Changes to an antibody Fv directed at an archaeal Roadblock/LAMTOR2 domain-containing protein

The binder covers a surface made of two helices and the neighbouring loops and strands of its target, a Roadblock/LAMTOR2 domain-containing protein from Archaea. Nothing here is measured in a laboratory: every structure and every effect is a computational prediction.

Target sequence: MQFGSDLGITNDDIEKISPQITFITSNADIEAIALVSQEGYQIAFSALPQYQVDGDQFCGLASALLMTGRSTIQTLFQEDLSEIIVRAQDGYIVITNAGRLVIVCAGTEIDTLMKTVKVTRIAAKNLFKIFEGR

Starting Fv: VH: EVQLVESGGGLVQPGGSLRLSCAASGFDIDYYEMHWVRQAPGKGLEWVARIILQLDSTNYADSVKGRFTISADTSKNTAYLQMNSLRAEDTAVYYCARLPISPLRTDKEYWGQGTLVTVSS VL: DIQMTQSPSSLSASVGDRVTITCRASQDISGRLAWYQQKPGKAPKLLIYSASILQSGVPSRFSGSGSGTDFTLTISSLQPEDFATYYCQQGFSSSATFGQGTKVEIK

Folding the sequences together gives this model.
């Protein structure tokens, strides 16, 4: 997984982030994963070979959801967005706030959606702890 | 480098118990599905059990449910298989494995060398 | 547990032959199918995952296909080192069951 250099992500940060990404990719039934900034810019992207969309398109779609979801939660509840789940009959996307960054996962097996949600919540909690006070 | 080293195999009587260990190095078992897979002499592979520590999730093959327990100790980076009420048909080489079954894999599979369990009077 | 049935149980072929091994799942497994090669006295080696994706370092003569319940491993031009037993494994359910194996013997 390649990390973008323009977003203030240091090599030390990558060493701390990478184990959480490995945890997600090893334990969730997903076909694509991205990391985006809180502003929606792509930090990193990985997907199956010949995935139907590239990283720019994947992150762009996720950014649109993220901005709208954050605005909705802030307006209605005056709280930080925790996660967005969009599901279809045979596909889903899970967007999870991890503090320093946002985790985006996509899969096609709907019966595994809740496992993906649980796995990404654990990873996000760990990343909140890793980057707290930075 | 990733390594898995099984131990604890041996000869045991029917109805007896044995605990297998799988010492992992080169990775943290907290982050991976850990599996036990066995192979009886001259036979095919049989999946036995899996554990995902951070999810508190364990699963067992129907043939061993109620008799075998998979567990792990993160401080020792070691997975275990407690085998109780052993039967002759449990005789096999037991492999510890880190299997990347998920469709978005970034890692290769790793297997231990195997440890032989013989259940015989 | 999801049952995985391989066919044939064994076969003999000559170097250069095209070899096809099939695997049927007892239910739809959404392409979560792996193929392993095992040589005598060795641990299994992953060849194919997600039904059709070749593992790094595996020769391109190996390929996988299929969907739903029916999957195929193909060796396009059998080589002497391909003498082995081949297993399919489903990764769909929380039980990671294997097929019973297909032994490939070279004439």
């Amino acid at each position: 997984m390649q990390f973008g250099s323009d977003l203030g992500i240091t090599n030390d940060d990558i060493e701390k982030i990478s184990p959480q990404i490995t945890f997600i990719t090893s334990n969730a039934d997903i076909e694509a994963i991205a990391l985006v900034s809180q502003e929606g810019y792509q930090i990193a992207f990985s997907a199956l070979p010949q995935y139907q969309v590239d990283g720019d398109q994947f992150c762009g779609l996720a950014s649109a959801l993220l901005m709208t979801g954050r605005s909705t939660i802030q307006t209605l509840f005056q709280e930080d967005l925790s996660e967005i789940i969009v599901r279809a009959q045979d596909g889903y996307i899970v967007i999870t706030n991890a503090g320093r960054l946002v985790i985006v996962c996509a899969g096609t097996e709907i019966d595994t959606l809740m496992k993906t949600v649980k796995v990404t919540r654990i990873a996000a909690k760990n990343l909140f702890k890793i980057f707290e006070g930075r | 480098e990733v390594q898995l080293v099984e131990s604890g195999g041996g000869l045991v009587q029917p109805g007896g118990s044995l605990r297998l260990s799988c010492a992992a190095s080169g990775f943290d078992i907290d982050y991976y599905e850990m599996h036990w897979v066995r192979q009886a002499p001259g036979k095919g592979l049989e999946w036995v059990a899996r554990i995902i520590l951070q999810l508190d999730s364990t699963n067992y093959a129907d043939s061993v449910k109620g008799r075998f327990t998979i567990s792990a100790d993160t401080s020792k980076n070691t997975a275990y298989l407690q085998m109780n009420s052993l039967r002759a048909e449990d005789t096999a080489v037991y492999y510890c494995a880190r299997l990347p079954i998920s469709p978005l894999r970034t890692d290769k599979e790793y297997w231990g060398q195997g440890t032989l369990v013989t259940v015989s009077s | 547990d999801i049952q995985m049935t391989q066919s044939p149980s064994s076969l003999s072929a000559s170097v250069g032959d095209r070899v096809t091994i099939t695997c049927r799942a007892s239910q739809d497994i959404s392409g979560r199918l792996a193929w392993y090669q095992q040589k005598p006295g060795k641990a299994p080696k992953l060849l194919i995952y997600s039904a059709s994706i070749l593992q790094s370092g595996v020769p391109s003569r190996f390929s996988g296909s299929g969907s739903g319940t029916d999957f195929t491993l193909t060796i396009s031009s059998l080589q002497p080192e391909d003498f082995a037993t081949y297993y399919c494994q489903q990764g769909f359910s929380s039980s990671a069951t294997f097929g019973q194996g297909t032994k490939v013997e070279i004439k």

Binder residues are marked HC (heavy chain) or LC (light chain) and numbered sequentially along each chain; unmarked residues belong to the target. Each candidate is made from and compared with the reference, the best design so far, initially the starting Fv. Changes are carried forward only where stated.

(1) Glycine in place of HC Tyr31, with isoleucine in place of HC Leu104, is predicted to weaken binding greatly. In CDR-H1, the tyrosine rests against Pro19 and Phe23 and hydrogen-bonds to Gln20. In CDR-H3, the leucine sits among Thr25, Ile30 to Ile33, Ala47 and Leu48. Glycine removes a ring and isoleucine shifts a branch, but the candidate cannot be placed reliably, and neither change can be singled out.

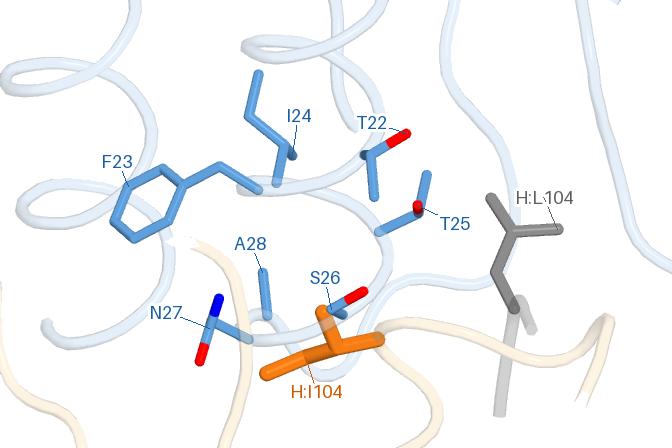
Isoleucine (orange) in place of HC Leu104 (gray), overlaid on the reference pose, with target residues Thr22 to Ala28 in blue. Each close-up shows one of several predicted models, with close polar atoms joined by dashes; the description keeps to bonds found in a majority of the models.

(2) Valine in place of HC Leu104 is expected to hurt. No dependable pose emerges, but the shorter side chain probably cannot fill the largely nonpolar pocket that leucine occupies around Ile30, Ile33 and Leu48.

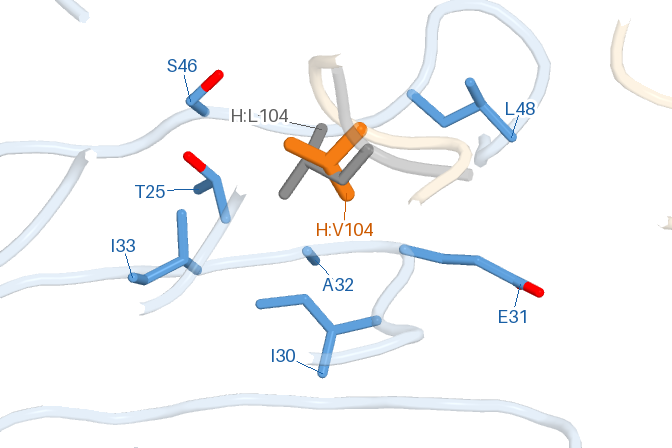
Valine in place of HC Leu104, with Thr25, Ile30, Ile33 and Leu48.

(3) With tryptophan in place of HC Tyr31 and phenylalanine in place of HC Ser102, the candidate is predicted to bind better and becomes the reference. Tryptophan keeps the Phe23 contact and lies against Gln20 instead of hydrogen-bonding to it. In CDR-H3, phenylalanine trades serine's hydrogen bonds to the Ser26 and Ala28 backbone for packing along Ser26 to Asp29. Broader aromatic surfaces may outweigh the lost bonds, although each change's share is unknown.

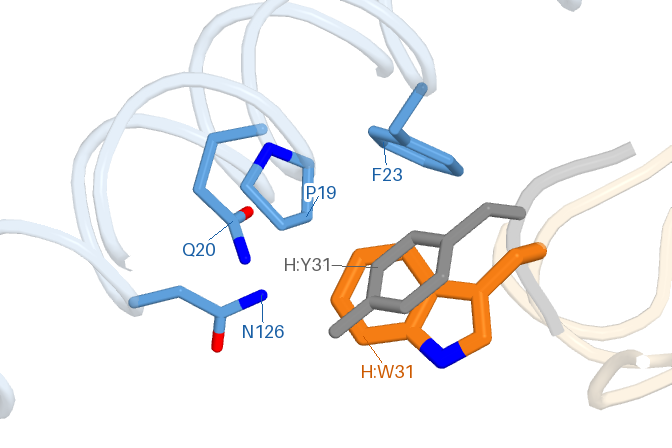
Tryptophan in place of HC Tyr31, with Pro19, Gln20, Phe23 and Asn126.

(4) For asparagine in place of HC Leu55 and valine in place of HC Phe102, the predicted effect is strongly negative. The CDR-H2 leucine lies against Lys115, Lys118 and Val119, while the phenylalanine covers Ser26 to Asp29. Both changes reduce nonpolar surface, a plausible cost, though the new contacts are uncertain.

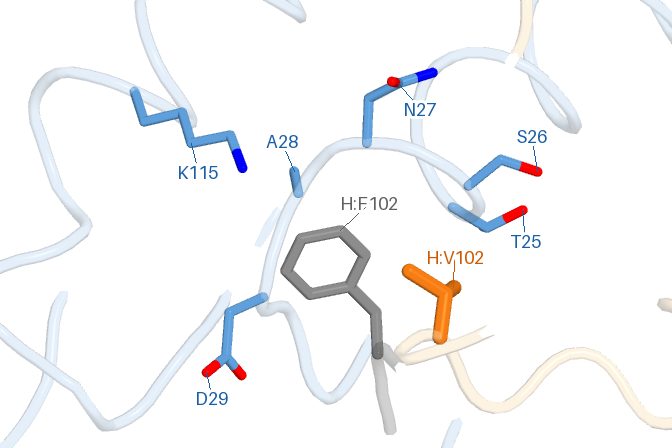
Valine in place of HC Phe102, overlaid on the reference pose, with Thr25 to Asp29 and Lys115.

(5) Arginine in place of HC Tyr32, together with phenylalanine in place of HC Ile52, is expected to hurt considerably. The CDR-H1 tyrosine contacts Ser26, and the CDR-H2 isoleucine only grazes Asn27 and Lys115. Added charge or bulk may be hard to accommodate, but there is no trustworthy pose to show which.

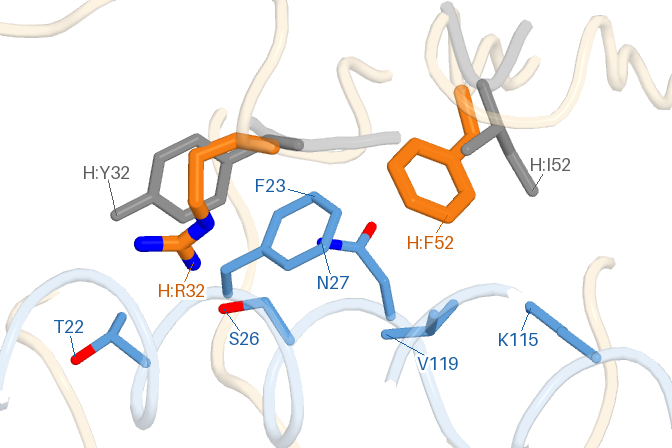
Arginine in place of HC Tyr32 and phenylalanine in place of HC Ile52, with Ser26, Asn27 and Lys115.

(6) The candidate with tryptophan in place of HC Phe102 and serine in place of HC Leu104 is predicted to bind far worse. Its placement is unresolved. Small, polar serine would probably leave the Ile30 pocket underfilled, so the result says little about tryptophan along Ser26 to Asp29.

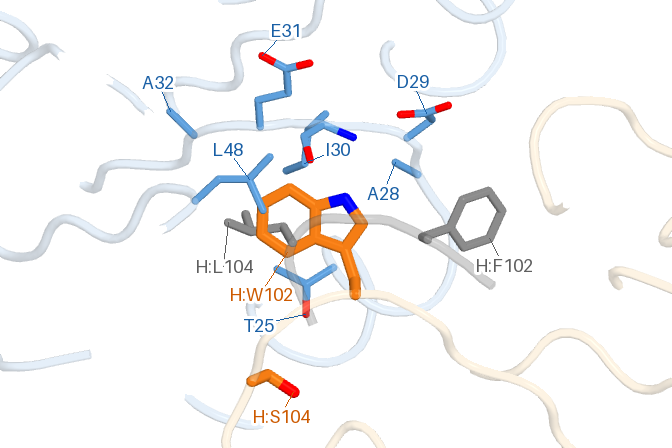
Tryptophan in place of HC Phe102 and serine in place of HC Leu104, overlaid on the reference pose, with Asp29, Ile30 and Leu48.

(7) Tyrosine in place of both HC Leu104 and LC Arg32 is predicted to weaken binding sharply. The CDR-L1 arginine forms salt bridges with Asp29 and Glu31, which a neutral ring cannot replace, and the other tyrosine may crowd the leucine's pocket. Without a reliable pose, both explanations are tentative.

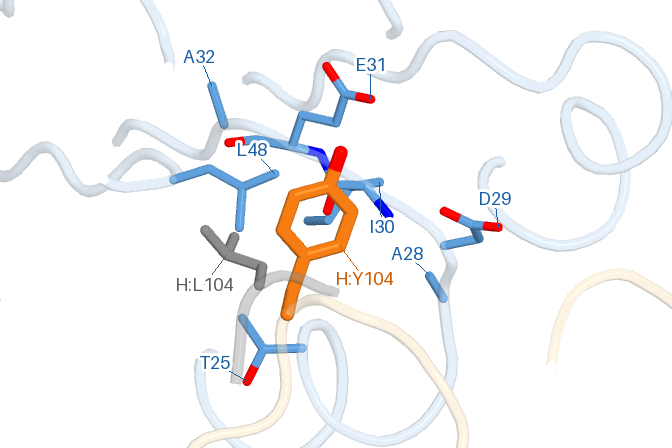
Tyrosine in place of HC Leu104, overlaid on the reference pose, with Thr25, Ile30, Ala32 and Leu48.

(8) Phenylalanine in place of HC Leu104 has a large negative predicted effect. The ring's contacts cannot be assigned, but the result suggests that the pocket between Ile30 and Leu48 needs a particular shape as well as hydrophobicity.

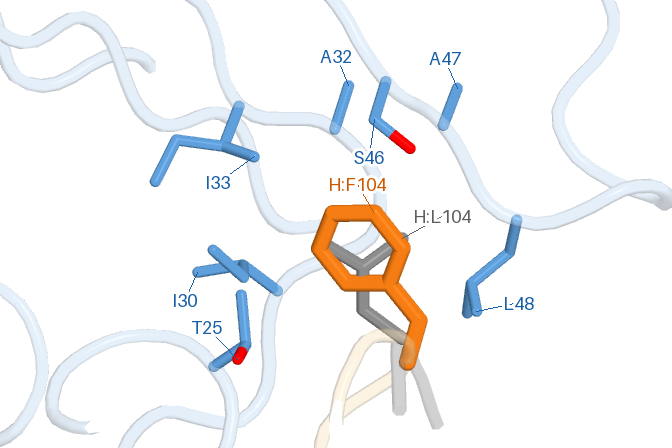
Phenylalanine in place of HC Leu104, with Ile30, Ile33, Ala47 and Leu48.

(9) Alanine in place of HC Ile101 is expected to hurt badly. This CDR-H3 isoleucine has no persistent target contact and the candidate has no settled pose, so contacts do not explain the loss. An influence on loop shape in this reference is possible.

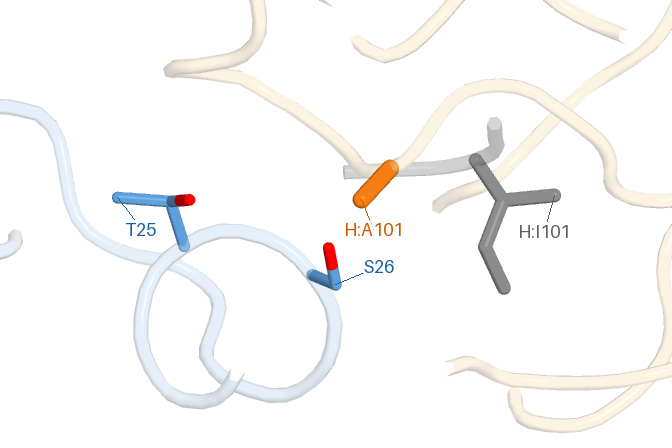
Alanine in place of HC Ile101, with Thr25 and Ser26.

(10) With threonine in place of HC Phe102 and tyrosine in place of LC Arg32, the Fv is predicted to bind much worse. Both original residues engage Asp29, one by packing and one by charge. Losing the broad ring, the salt bridges or both could be responsible; the new arrangement is uncertain.

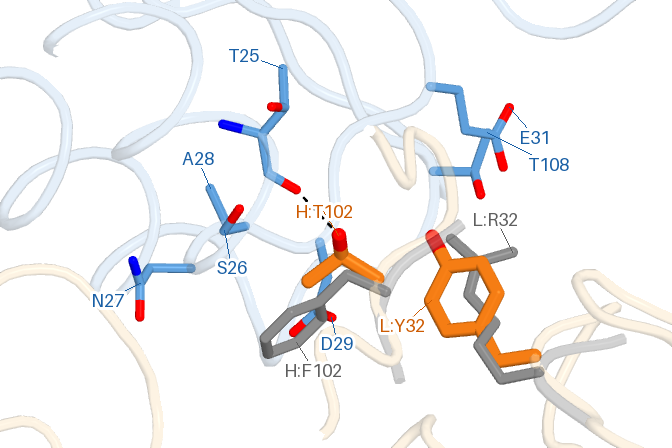
Threonine in place of HC Phe102 and tyrosine in place of LC Arg32, with Ser26, Asp29 and Glu31.

(11) The predicted effect of glutamate in place of HC Asp30 and threonine in place of HC Leu55 is strongly negative. The CDR-H1 aspartate makes no lasting contact, whereas the leucine meets Lys115, Lys118 and Val119. Threonine's shorter reach is a plausible cause, but it is not tested alone and no clear pose results.

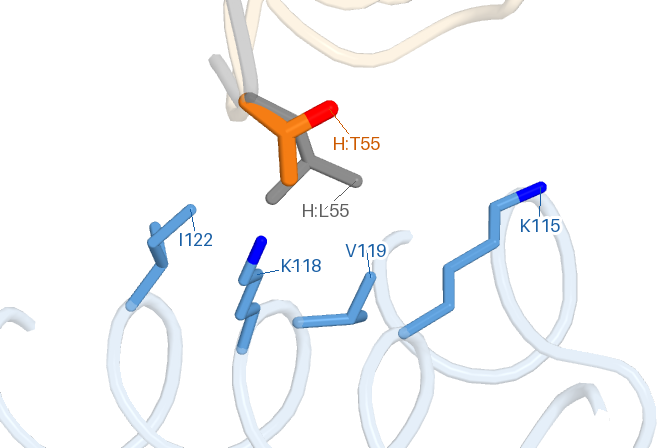
Threonine in place of HC Leu55, overlaid on the reference pose, with Lys115, Lys118, Val119 and Ile122.

(12) Tryptophan in place of HC Leu104 is predicted to weaken binding severely. The complex is poorly defined, but the double ring is probably too large for leucine's space among Thr25, Ile30 and Leu48.

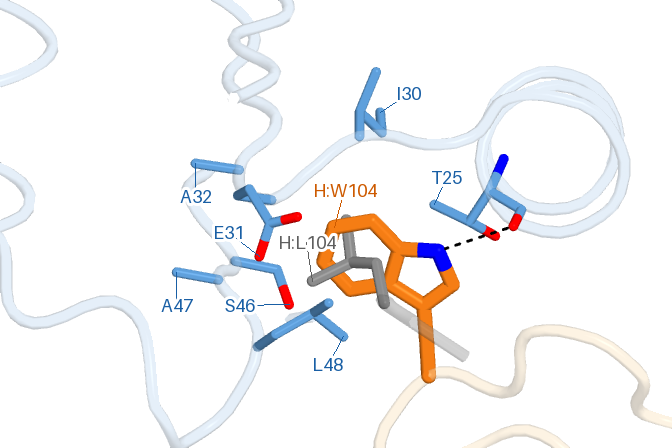
Tryptophan in place of HC Leu104, with Thr25, Ile30, Ala32 and Leu48.

(13) Asparagine in place of HC Glu33 is predicted to strengthen binding greatly, giving a new reference. This CDR-H1 position gives up a salt bridge to Lys115 and now hydrogen-bonds to the Ser26 backbone as well as to Asn27. HC Trp31 gains Ile122 and Asn126 but loses its backbone bond to Asn27, HC Tyr32 moves from Ser26 to Pro19, and HC Arg50 no longer lies near the like-charged Lys115. The neutral amide appears to suit the helix end, and the accompanying shifts may also contribute.

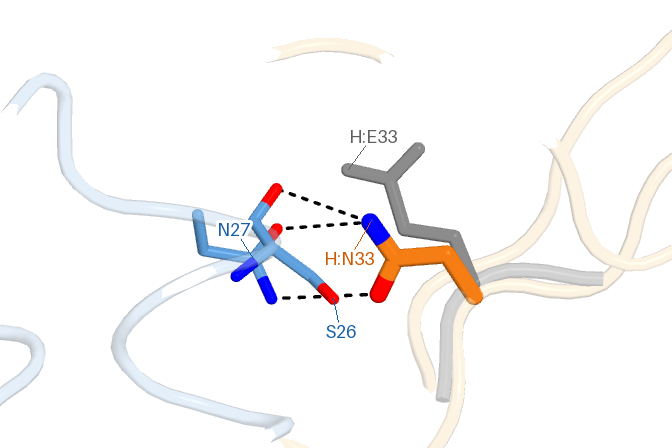
Asparagine in place of HC Glu33, with Ser26 and Asn27, the earlier binder overlaid on the new pose.

(14) Asparagine in place of HC Pro100, with alanine in place of HC Ile101, is expected to help, and both enter the reference. Neither original CDR-H3 residue touches the target consistently, nor does the alanine, but asparagine adds a hydrogen bond to Ser26. Since the same alanine is unfavourable in candidate 9, its effect seems to depend on context, perhaps on HC Asn100 or HC Asn33.

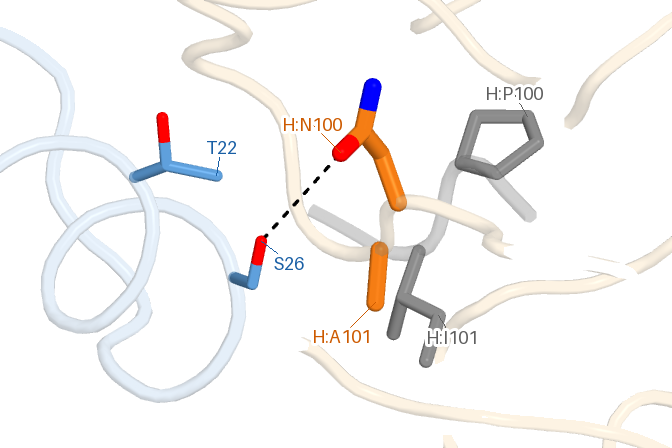
Asparagine in place of HC Pro100 and alanine in place of HC Ile101, with Thr22 and Ser26.

(15) With leucine in place of HC Phe102 and arginine in place of HC Asp107, the candidate is predicted to bind far worse. Leucine merely brushes Thr25 instead of covering Ser26 to Asp29, and arginine loses the aspartate's packing and hydrogen bond with Thr22. HC Asn33 also loses its Ser26 bond, and HC Thr106 its Ile21 contact and Thr25 bond. The pair seems to loosen CDR-H3 and its surroundings.

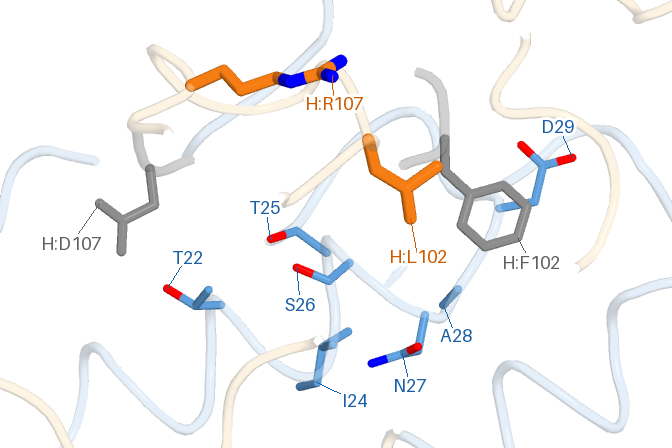
Leucine in place of HC Phe102 and arginine in place of HC Asp107, with Thr22 and Thr25 to Asp29.

The best design is candidate 14, predicted to bind far better than the starting Fv, with a confidently modelled interface. It carries HC Trp31, HC Asn33, HC Asn100, HC Ala101 and HC Phe102.

Final Fv: VH: EVQLVESGGGLVQPGGSLRLSCAASGFDIDWYNMHWVRQAPGKGLEWVARIILQLDSTNYADSVKGRFTISADTSKNTAYLQMNSLRAEDTAVYYCARLNAFPLRTDKEYWGQGTLVTVSS VL: DIQMTQSPSSLSASVGDRVTITCRASQDISGRLAWYQQKPGKAPKLLIYSASILQSGVPSRFSGSGSGTDFTLTISSLQPEDFATYYCQQGFSSSATFGQGTKVEIK

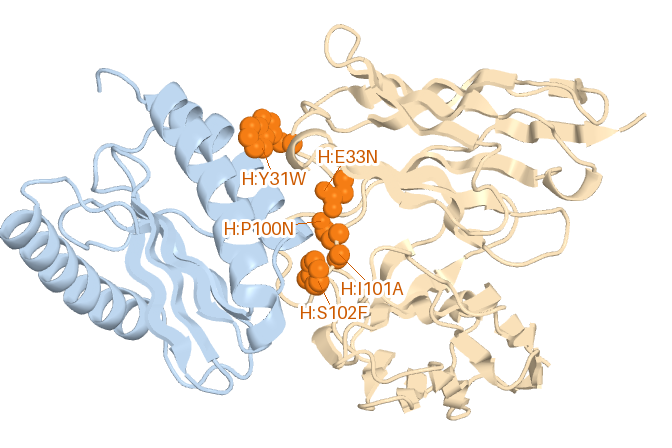
The final complex, with the target pale blue, the binder pale orange and the changed side chains as orange spheres.

The predictions favour a binder that follows the Pro19 to Asn27 helix and puts HC Leu104 into the pocket beside Ile30, Ile33 and Leu48. They favour aromatic side chains at HC Trp31, against Phe23, and at HC Phe102, across Ser26 to Asp29, although these are supported as a pair. Neutral amides suit Ser26 and Asn27, most clearly HC Asn33 and probably HC Asn100. HC Thr106 and HC Asp107 add hydrogen bonds to Thr25 and Thr22 respectively, LC Arg32 pairs with Asp29, and HC Leu55 now rests on Phe23 and Asn27.

The predictions disfavour shortening HC Leu104 or making it aromatic, and trimming HC Ile101 without the accompanying asparagines. On the less direct evidence of paired changes, they also disfavour smaller side chains in place of HC Phe102, polar ones in place of HC Leu55, loss of the charge on LC Arg32 and reversal of the charge on HC Asp107.